# Mutating a minibinder against a mycobacterial NUMOD4 protein

The target was a NUMOD4 domain-containing protein from Mycobacterium.

Target sequence: MAQAASSMTFLSMAADDTEVWLPVCGYESHYEISNLGRHRGLPRQVRACPNGVERTRIVPGGILVPMRRRESDRWRIKLYRSNTPQHFDLAAVVLATFRSPAPTPDHYAQHIDGNFDNCRLENLRWALRDAAEAAV

Starting binder sequence: MEEKIKNLKNFLKIFAKEAPKENPEEVDKLADEAYKKLVSDPTEENGQKLFEIMMKYYGEGPGKENLKYLLKEIFK

Structure prediction before any mutation:
């Protein structure tokens, strides 16, 4: 009798509300990234040096907007640590956070459906640069 | 607490996306019972029980450290 498992267990529930937020490696307590390809800042008290003067302020957190230069480009995100920015490929951060770091430096985050706007975890995989170029 | 529990629940759905190979309904029931016990009685022991079920029946893949983090957030 397959009674309760289909209606009562969390594993059988609809997936339409399954967004998970996990800390970005190296940016714990500052930034999180989701399995849907969104990134956010966490609320925290930070020290900031606008105009070279240290002051304490509250960063409220919230959903952040990724960047790209051209419509055909991959999405990138800018994350700060100690007031120092660093840029990352959005898809690569999703994979590194939810799956594994790139297996080798020759791997890149490949969009399985070819659509750079779709950075959902299930649409991403680590792929070899040379093999992917030759196969296309 | 409620946000952290929801985050854990959603991660467990993703982590369990690969169905268990043996007795999937029974394993799903065990995981659900352990999850519900943790929610109703948030102790480290109950968190550990859920963790062991997920590692044993759904595999130890790359989600192991993420699950540890999510459970730790509940007890923080």
């Amino acid at each position: 009798m397959a009674q309760a498992a289909s209606s009562m267990t969390f594993l059988s529930m609809a997936a339409d509300d399954t967004e998970v937020w996990l800390p970005v490696c190296g940016y714990e307590s500052h930034y999180e990234i989701s399995n849907l390809g969104r990134h956010r800042g966490l609320p925290r008290q930070v020290r900031a040096c606008p105009n070279g003067v240290e002051r304490t302020r509250i960063v409220p957190g919230g959903i952040l907007v990724p960047m790209r230069r051209r419509e055909s480009d991959r999405w990138r995100i800018k994350l700060y640590r100690s007031n120092t920015p660093q840029h990352f490929d959005l898809a690569a951060v999703v994979l590194a956070t939810f799956r594994s770091p790139a297996p080798t430096p020759d791997h890149y985050a490949q969009h399985i459906d070819g659509n750079f706007d779709n950075c959902r975890l299930e649409n991403l995989r680590w792929a070899l640069r040379d093999a992917a170029e030759a196969a296309v | 607490m409620e946000e952290k529990i929801k985050n854990l629940k959603n991660f467990l759905k993703i982590f369990a996306k690969e169905a268990p190979k043996e007795n999937p309904e029974e394993v799903d029931k065990l995981a659900d019972e352990a999850y519900k016990k943790l929610v109703s009685d948030p102790t480290e022991e109950n968190g550990q029980k859920l963790f062991e079920i997920m590692m044993k029946y759904y595999g130890e893949g790359p989600g192991k450290e993420n699950l540890k983090y999510l459970l730790k957030e509940i007890f923080k």

All structures, and all judgments of whether binding rose, fell or held, were computed rather than measured.

## Isoleucine in place of Lys9, valine in place of Ile14

In the binder's first helix, Lys9 lay against the target's Phe10, and Ile14 against its Val20 and Asn35. The mutations appeared detrimental to predicted binding, so the starting design remained the current lead. Ile9 made no lasting contact, while Val14 touched the target's Thr18 and Val20 but not Asn35. Shorter reach may have mattered at either site.

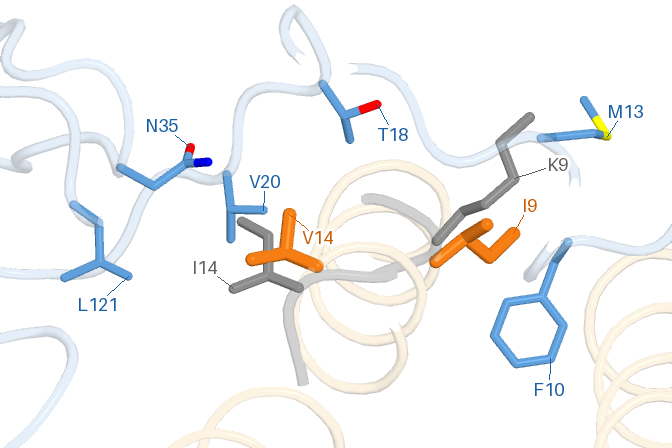
Ile9 and Val14 near target Phe10, Val20 and Asn35, with old side chains gray, new ones orange and target residues blue. Only one of the repeated predictions is pictured each time, with dashes for its possible hydrogen bonds; some don't hold up in repeat predictions, and the text doesn't count them.

## Leucine in place of Asp28, asparagine in place of Tyr69

Asp28, in the second helix, hydrogen-bonded to the target's Thr9 and touched Leu11; Tyr69, in the fourth, rested on the target's Pro23. Predicted binding worsened sharply. No reliable pose emerged, but leucine's side chain cannot hydrogen-bond and asparagine offers less packing surface than tyrosine, so either could have contributed.

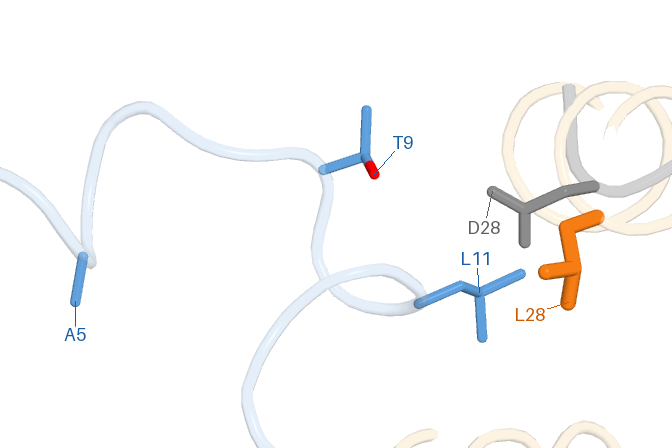
Leucine in place of Asp28, beside target Thr9 and Leu11.

## Proline in place of Asn10, valine in place of Lys13

The binder's Asn10 touched the target's Thr18 and hydrogen-bonded to its Glu19 backbone, while Lys13 lay on the target's Phe10 and Met13. The variant was predicted to bind less tightly than the current lead. The pose shifted, and backbone hydrogen bonds to the target's Glu19 and Trp21 disappeared. Proline, which distorts helices, was a plausible cause.

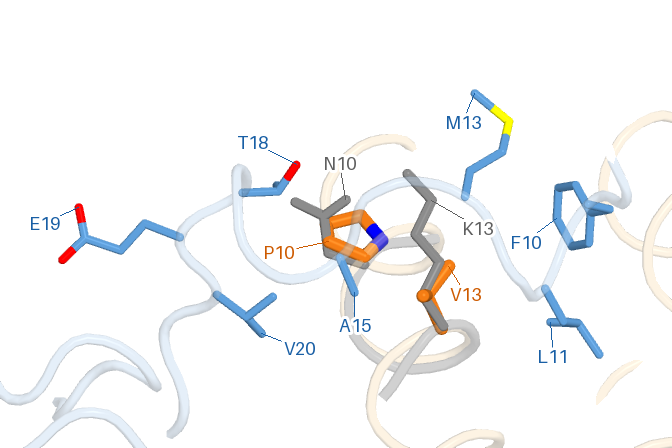
Pro10 and Val13 near target Leu11, Ala15, Thr18 and Val20.

## Threonine in place of Lys13, glutamate in place of Asp28, glycine in place of Ala31, phenylalanine in place of Tyr58

Lys13 and Asp28 held the target's loop between Thr9 and Met13, whose Leu11 was only grazed by the binder's Ala31 and Tyr58. These mutations appeared inconsequential for predicted binding and were not kept. Thr13 hydrogen-bonded to the target's Phe10 backbone, perhaps offsetting the lost bond to Thr9. Glu28 retained an acidic group and still touched the target's Leu11.

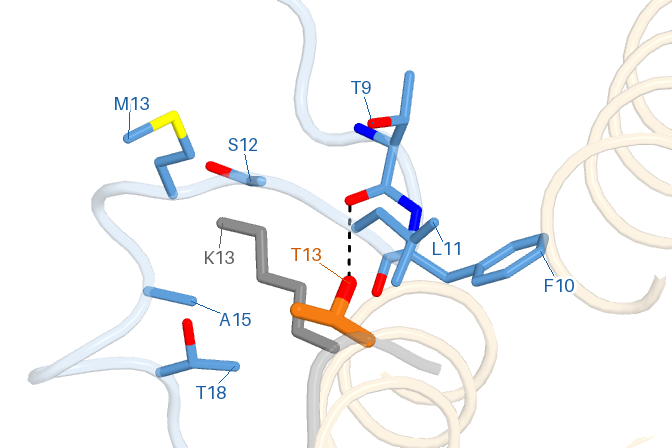
Threonine in place of Lys13, near target Phe10 and Met13.

## Glutamate in place of Asp32, glutamine in place of Pro62

Asp32 touched the target's Thr9 and Phe10; Pro62, in the fourth helix, touched its Arg99. Predicted binding improved, and this candidate became the current lead. Glu32 kept the Phe10 contact and Gln62 the Arg99 contact, while the binder's Asp28 gained a hydrogen bond to the target's Phe10 backbone. Better seating of that loop may explain the gain, though neither mutation was tested alone.

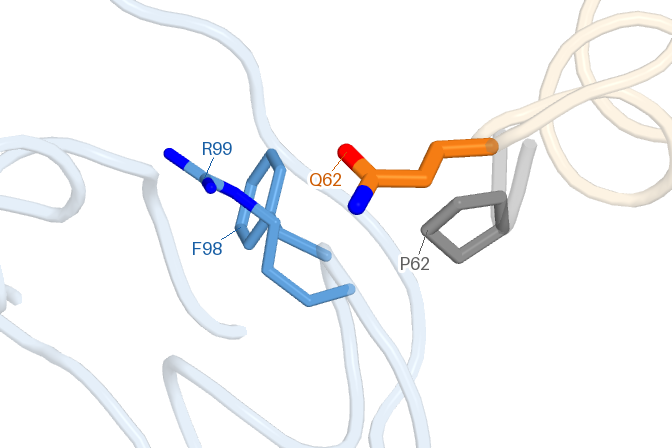
Glutamine in place of Pro62, beside target Phe98 and Arg99.

## Asparagine in place of Glu3, phenylalanine in place of Tyr58

Glu3 formed a salt bridge with the target's Arg40, and Tyr58, in the third helix, now packed against its Leu11. The variant was predicted to bind about as tightly as the current lead, which stayed. Asn3 lost the bridge, while Phe58 preserved the packing. Neither the bridge nor the tyrosine hydroxyl seemed essential.

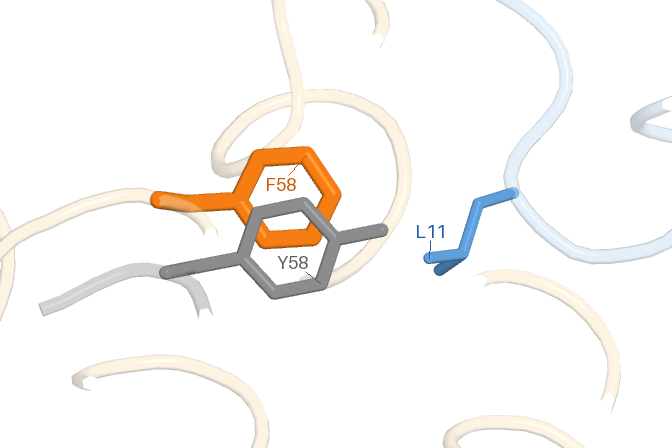
Phenylalanine in place of Tyr58, beside target Leu11.

## Lysine in place of Ala31, tryptophan in place of Tyr58

Ala31 sat against the target's Phe10, and Tyr58 against its Leu11. The larger residues appeared neutral for predicted binding and were not adopted. Neither maintained a target contact, and the pose shifted. A new hydrogen bond from the binder's Tyr69 to the target's Glu32 may have compensated for lost packing.

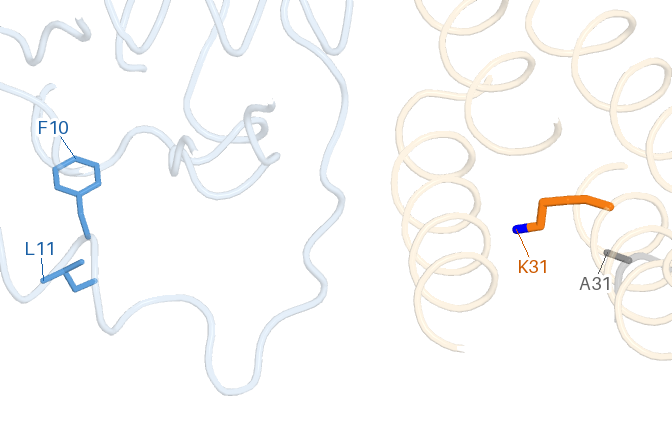
Lysine in place of Ala31, near target Phe10 and Leu11.

## Valine in place of Phe11, methionine in place of Asp28

The binder's Phe11 covered the target's Val20, while Asp28 hydrogen-bonded to the backbone of the target's Phe10 and Leu11. Predicted binding fell steeply, and no dependable pose was found. Methionine's side chain could not replace those bonds, and valine probably left a hydrophobic gap.

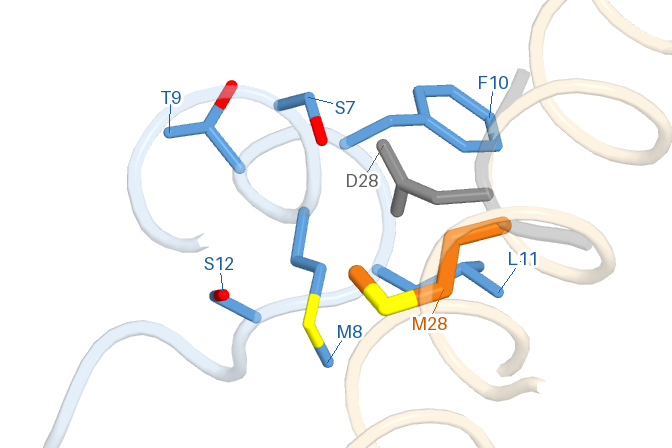
Methionine in place of Asp28, overlaid on the earlier pose near target Phe10 and Leu11.

## Leucine in place of Ile14, phenylalanine in place of Tyr35

Ile14 contacted the target's Val20 and Asn35, and Tyr35 its Phe10. The variant was predicted to bind more tightly and became the current lead. Leu14 additionally reached the target's Phe98 and Leu121, while Phe35 kept the existing ring contact. Leucine branches farther from the backbone than isoleucine and probably fitted this largely hydrophobic patch better, although Phe35 may also have helped.

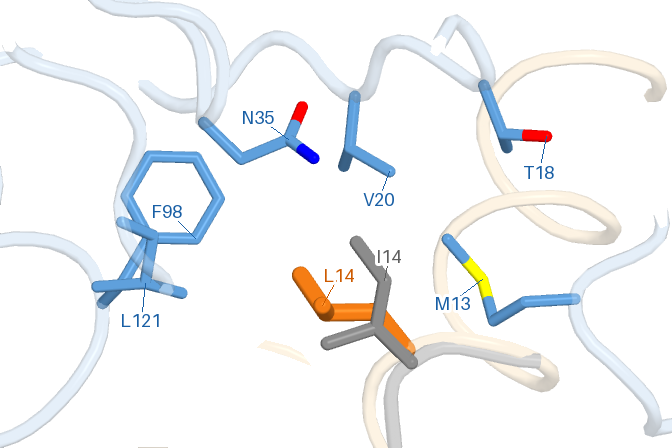
Leucine in place of Ile14, among target Val20, Asn35, Phe98 and Leu121.

## Valine in place of Lys9, tyrosine in place of Asp28

Both original residues touched the target's Phe10, and Asp28 also bonded to the loop's backbone. The pair appeared strongly detrimental to predicted binding. Neither replacement held the target, and the binder's Ala31 lost contact too. Removing the carboxylate, which suits backbone NH groups, likely helped release the loop.

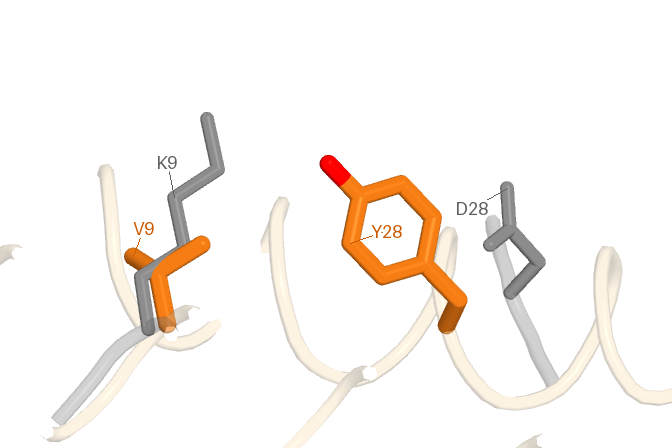
Tyr28 and Val9, with the earlier binder overlaid on the new pose.

## Glutamine in place of Asn10, methionine in place of Lys13

Asn10 engaged the target's Thr18 and Glu19 backbone, while Lys13 lay along the target's Leu11, Ser12 and Met13. Predicted binding worsened. Yet Gln10 kept the same contacts and the new methionine still lay along the loop. Although the binder's Leu12 lost touch with the target's Phe10, the contacts offered no clear explanation.

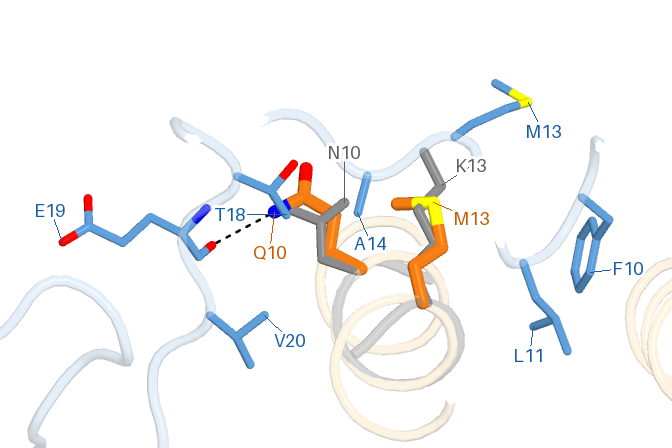
Binder Gln10 and Met13 near target Leu11, Met13, Thr18 and Glu19.

## Glutamate in place of Asn10, isoleucine in place of Ala34, glutamate in place of Gln48, lysine in place of Asn66

Asn10 and Asn66 hydrogen-bonded to the target's backbone at Glu19 and Thr97, respectively; Ala34 and Gln48 had no regular target partners. The variant was predicted to bind far less tightly than the current lead. Both hydrogen bonds vanished despite continued packing, as did a salt bridge from the binder's Glu18 to the target's Arg99. The asparagine amides probably offered a fit that the longer, charged side chains could not reproduce.

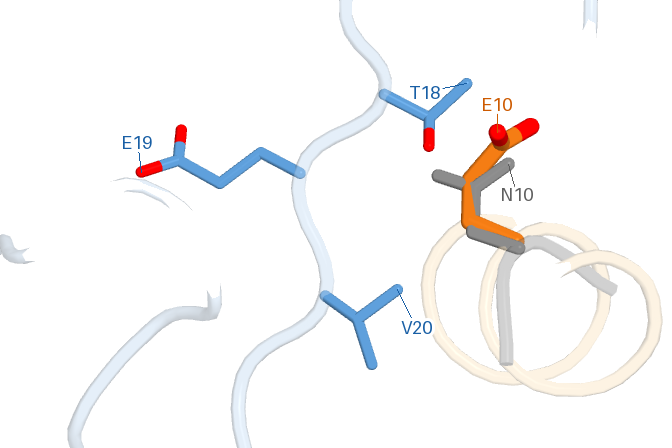
Glutamate in place of Asn10, near target Thr18, Glu19 and Val20.

## Aspartate in place of Leu12, glycine in place of Gln62

Leu12 packed against the target's Phe10, and Gln62 against its Phe98 and Arg99. These mutations appeared severely detrimental to predicted binding, leaving no trustworthy pose. Aspartate put charge where a hydrophobic contact had been, while glycine removed a side chain and may have loosened the helix.

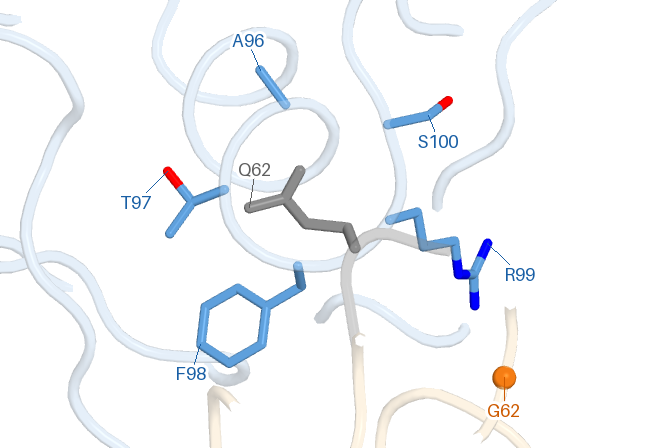
Glycine in place of Gln62, overlaid on the earlier pose near target Phe98 and Arg99.

## Methionine in place of Phe15, leucine in place of Glu18, valine in place of Ala31, leucine in place of Phe75

Glu18 paired with the target's Arg99, and Ala31 touched its Phe10 and Leu11; Phe15 and Phe75 made no persistent target contact. Predicted binding improved, and all these mutations passed into the current lead. Leu18 traded the salt bridge for packing against the target's Leu121, Val31 kept alanine's partners, and Met15 and Leu75 stayed off the target. Added hydrophobic contact may have helped, but no mutation was isolated.

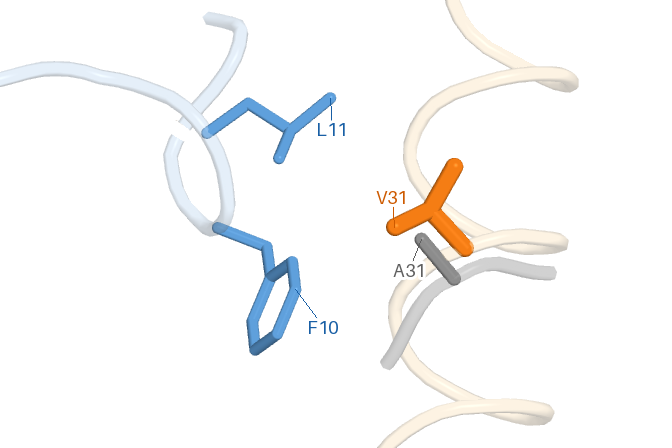
Valine in place of Ala31, beside target Phe10 and Leu11.

## Tyrosine in place of Phe11, alanine in place of Asn66

Both original residues touched the target's Leu22; Phe11 also covered its Val20, and Asn66 bonded to its Thr97 backbone. The variant was predicted to bind much less tightly than the current lead, and its pose was uncertain. Alanine removed the bonding amide, and tyrosine may have forced a hydroxyl into hydrophobic surroundings.

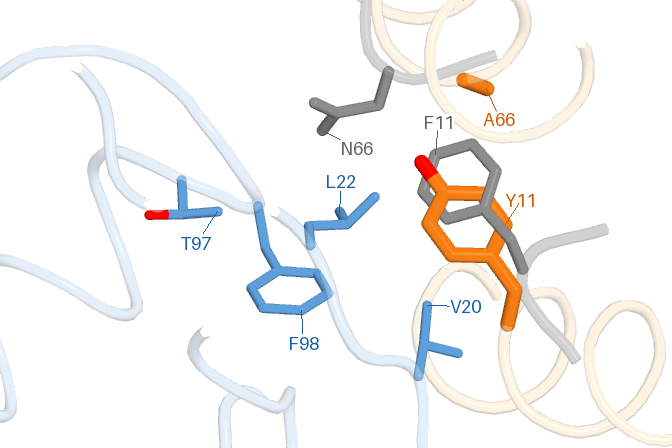
Tyr11 and Ala66, overlaid on the earlier pose near target Val20, Leu22 and Thr97.

## Lysine in place of Leu14, tyrosine in place of Gln62

Leu14 nestled among the target's Met13, Val20, Asn35, Phe98 and Leu121. Gln62 touched the target's Thr97 and shared a backbone-to-backbone hydrogen bond with its Arg99. The mutations appeared highly detrimental to predicted binding, and no convincing pose resulted. Burying lysine's charge was probably costly, and tyrosine may have crowded the backbone pairing.

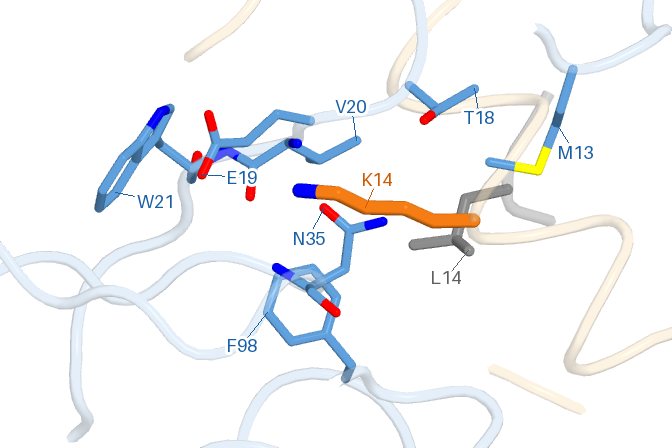
Lysine in place of Leu14, overlaid on the earlier pose near target Met13, Val20, Asn35 and Phe98.

## What the predictions favored

The best design carried Leu14, Met15, Leu18, Val31, Glu32, Phe35, Gln62 and Leu75. It had a confidently modelled interface and was predicted to bind far better than the starting design.

Final sequence: MEEKIKNLKNFLKLMAKLAPKENPEEVDKLVEEAFKKLVSDPTEENGQKLFEIMMKYYGEGQGKENLKYLLKEILK

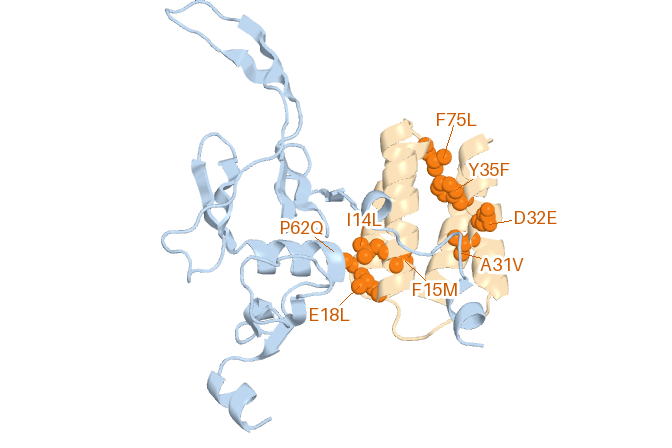
The final complex, with the target pale blue, the binder pale orange and mutated side chains as orange spheres.

Because mutations came in groups, the preferences at individual positions remained inferences. The predictions favored hydrophobic binder residues over the target's Val20, Leu22, Phe98 and Leu121: phenylalanine at position 11 and leucine at 14 and 18. Around the target's Phe10 and Leu11, they favored an acidic residue at binder position 28, flanked by Val31 and Phe35. They also favored asparagine at binder positions 10 and 66 for hydrogen bonds to the target's backbone, and glutamine at 62 beside its Arg99.

Salt bridges from binder positions 3 and 18 seemed dispensable, and position 58 tolerated other aromatic rings. The changes to avoid, by these predictions, were hydrophobic or aromatic replacements for Asp28, charge at positions 12 or 14, proline within the first helix, and replacement of Phe11, Asn10 or Asn66.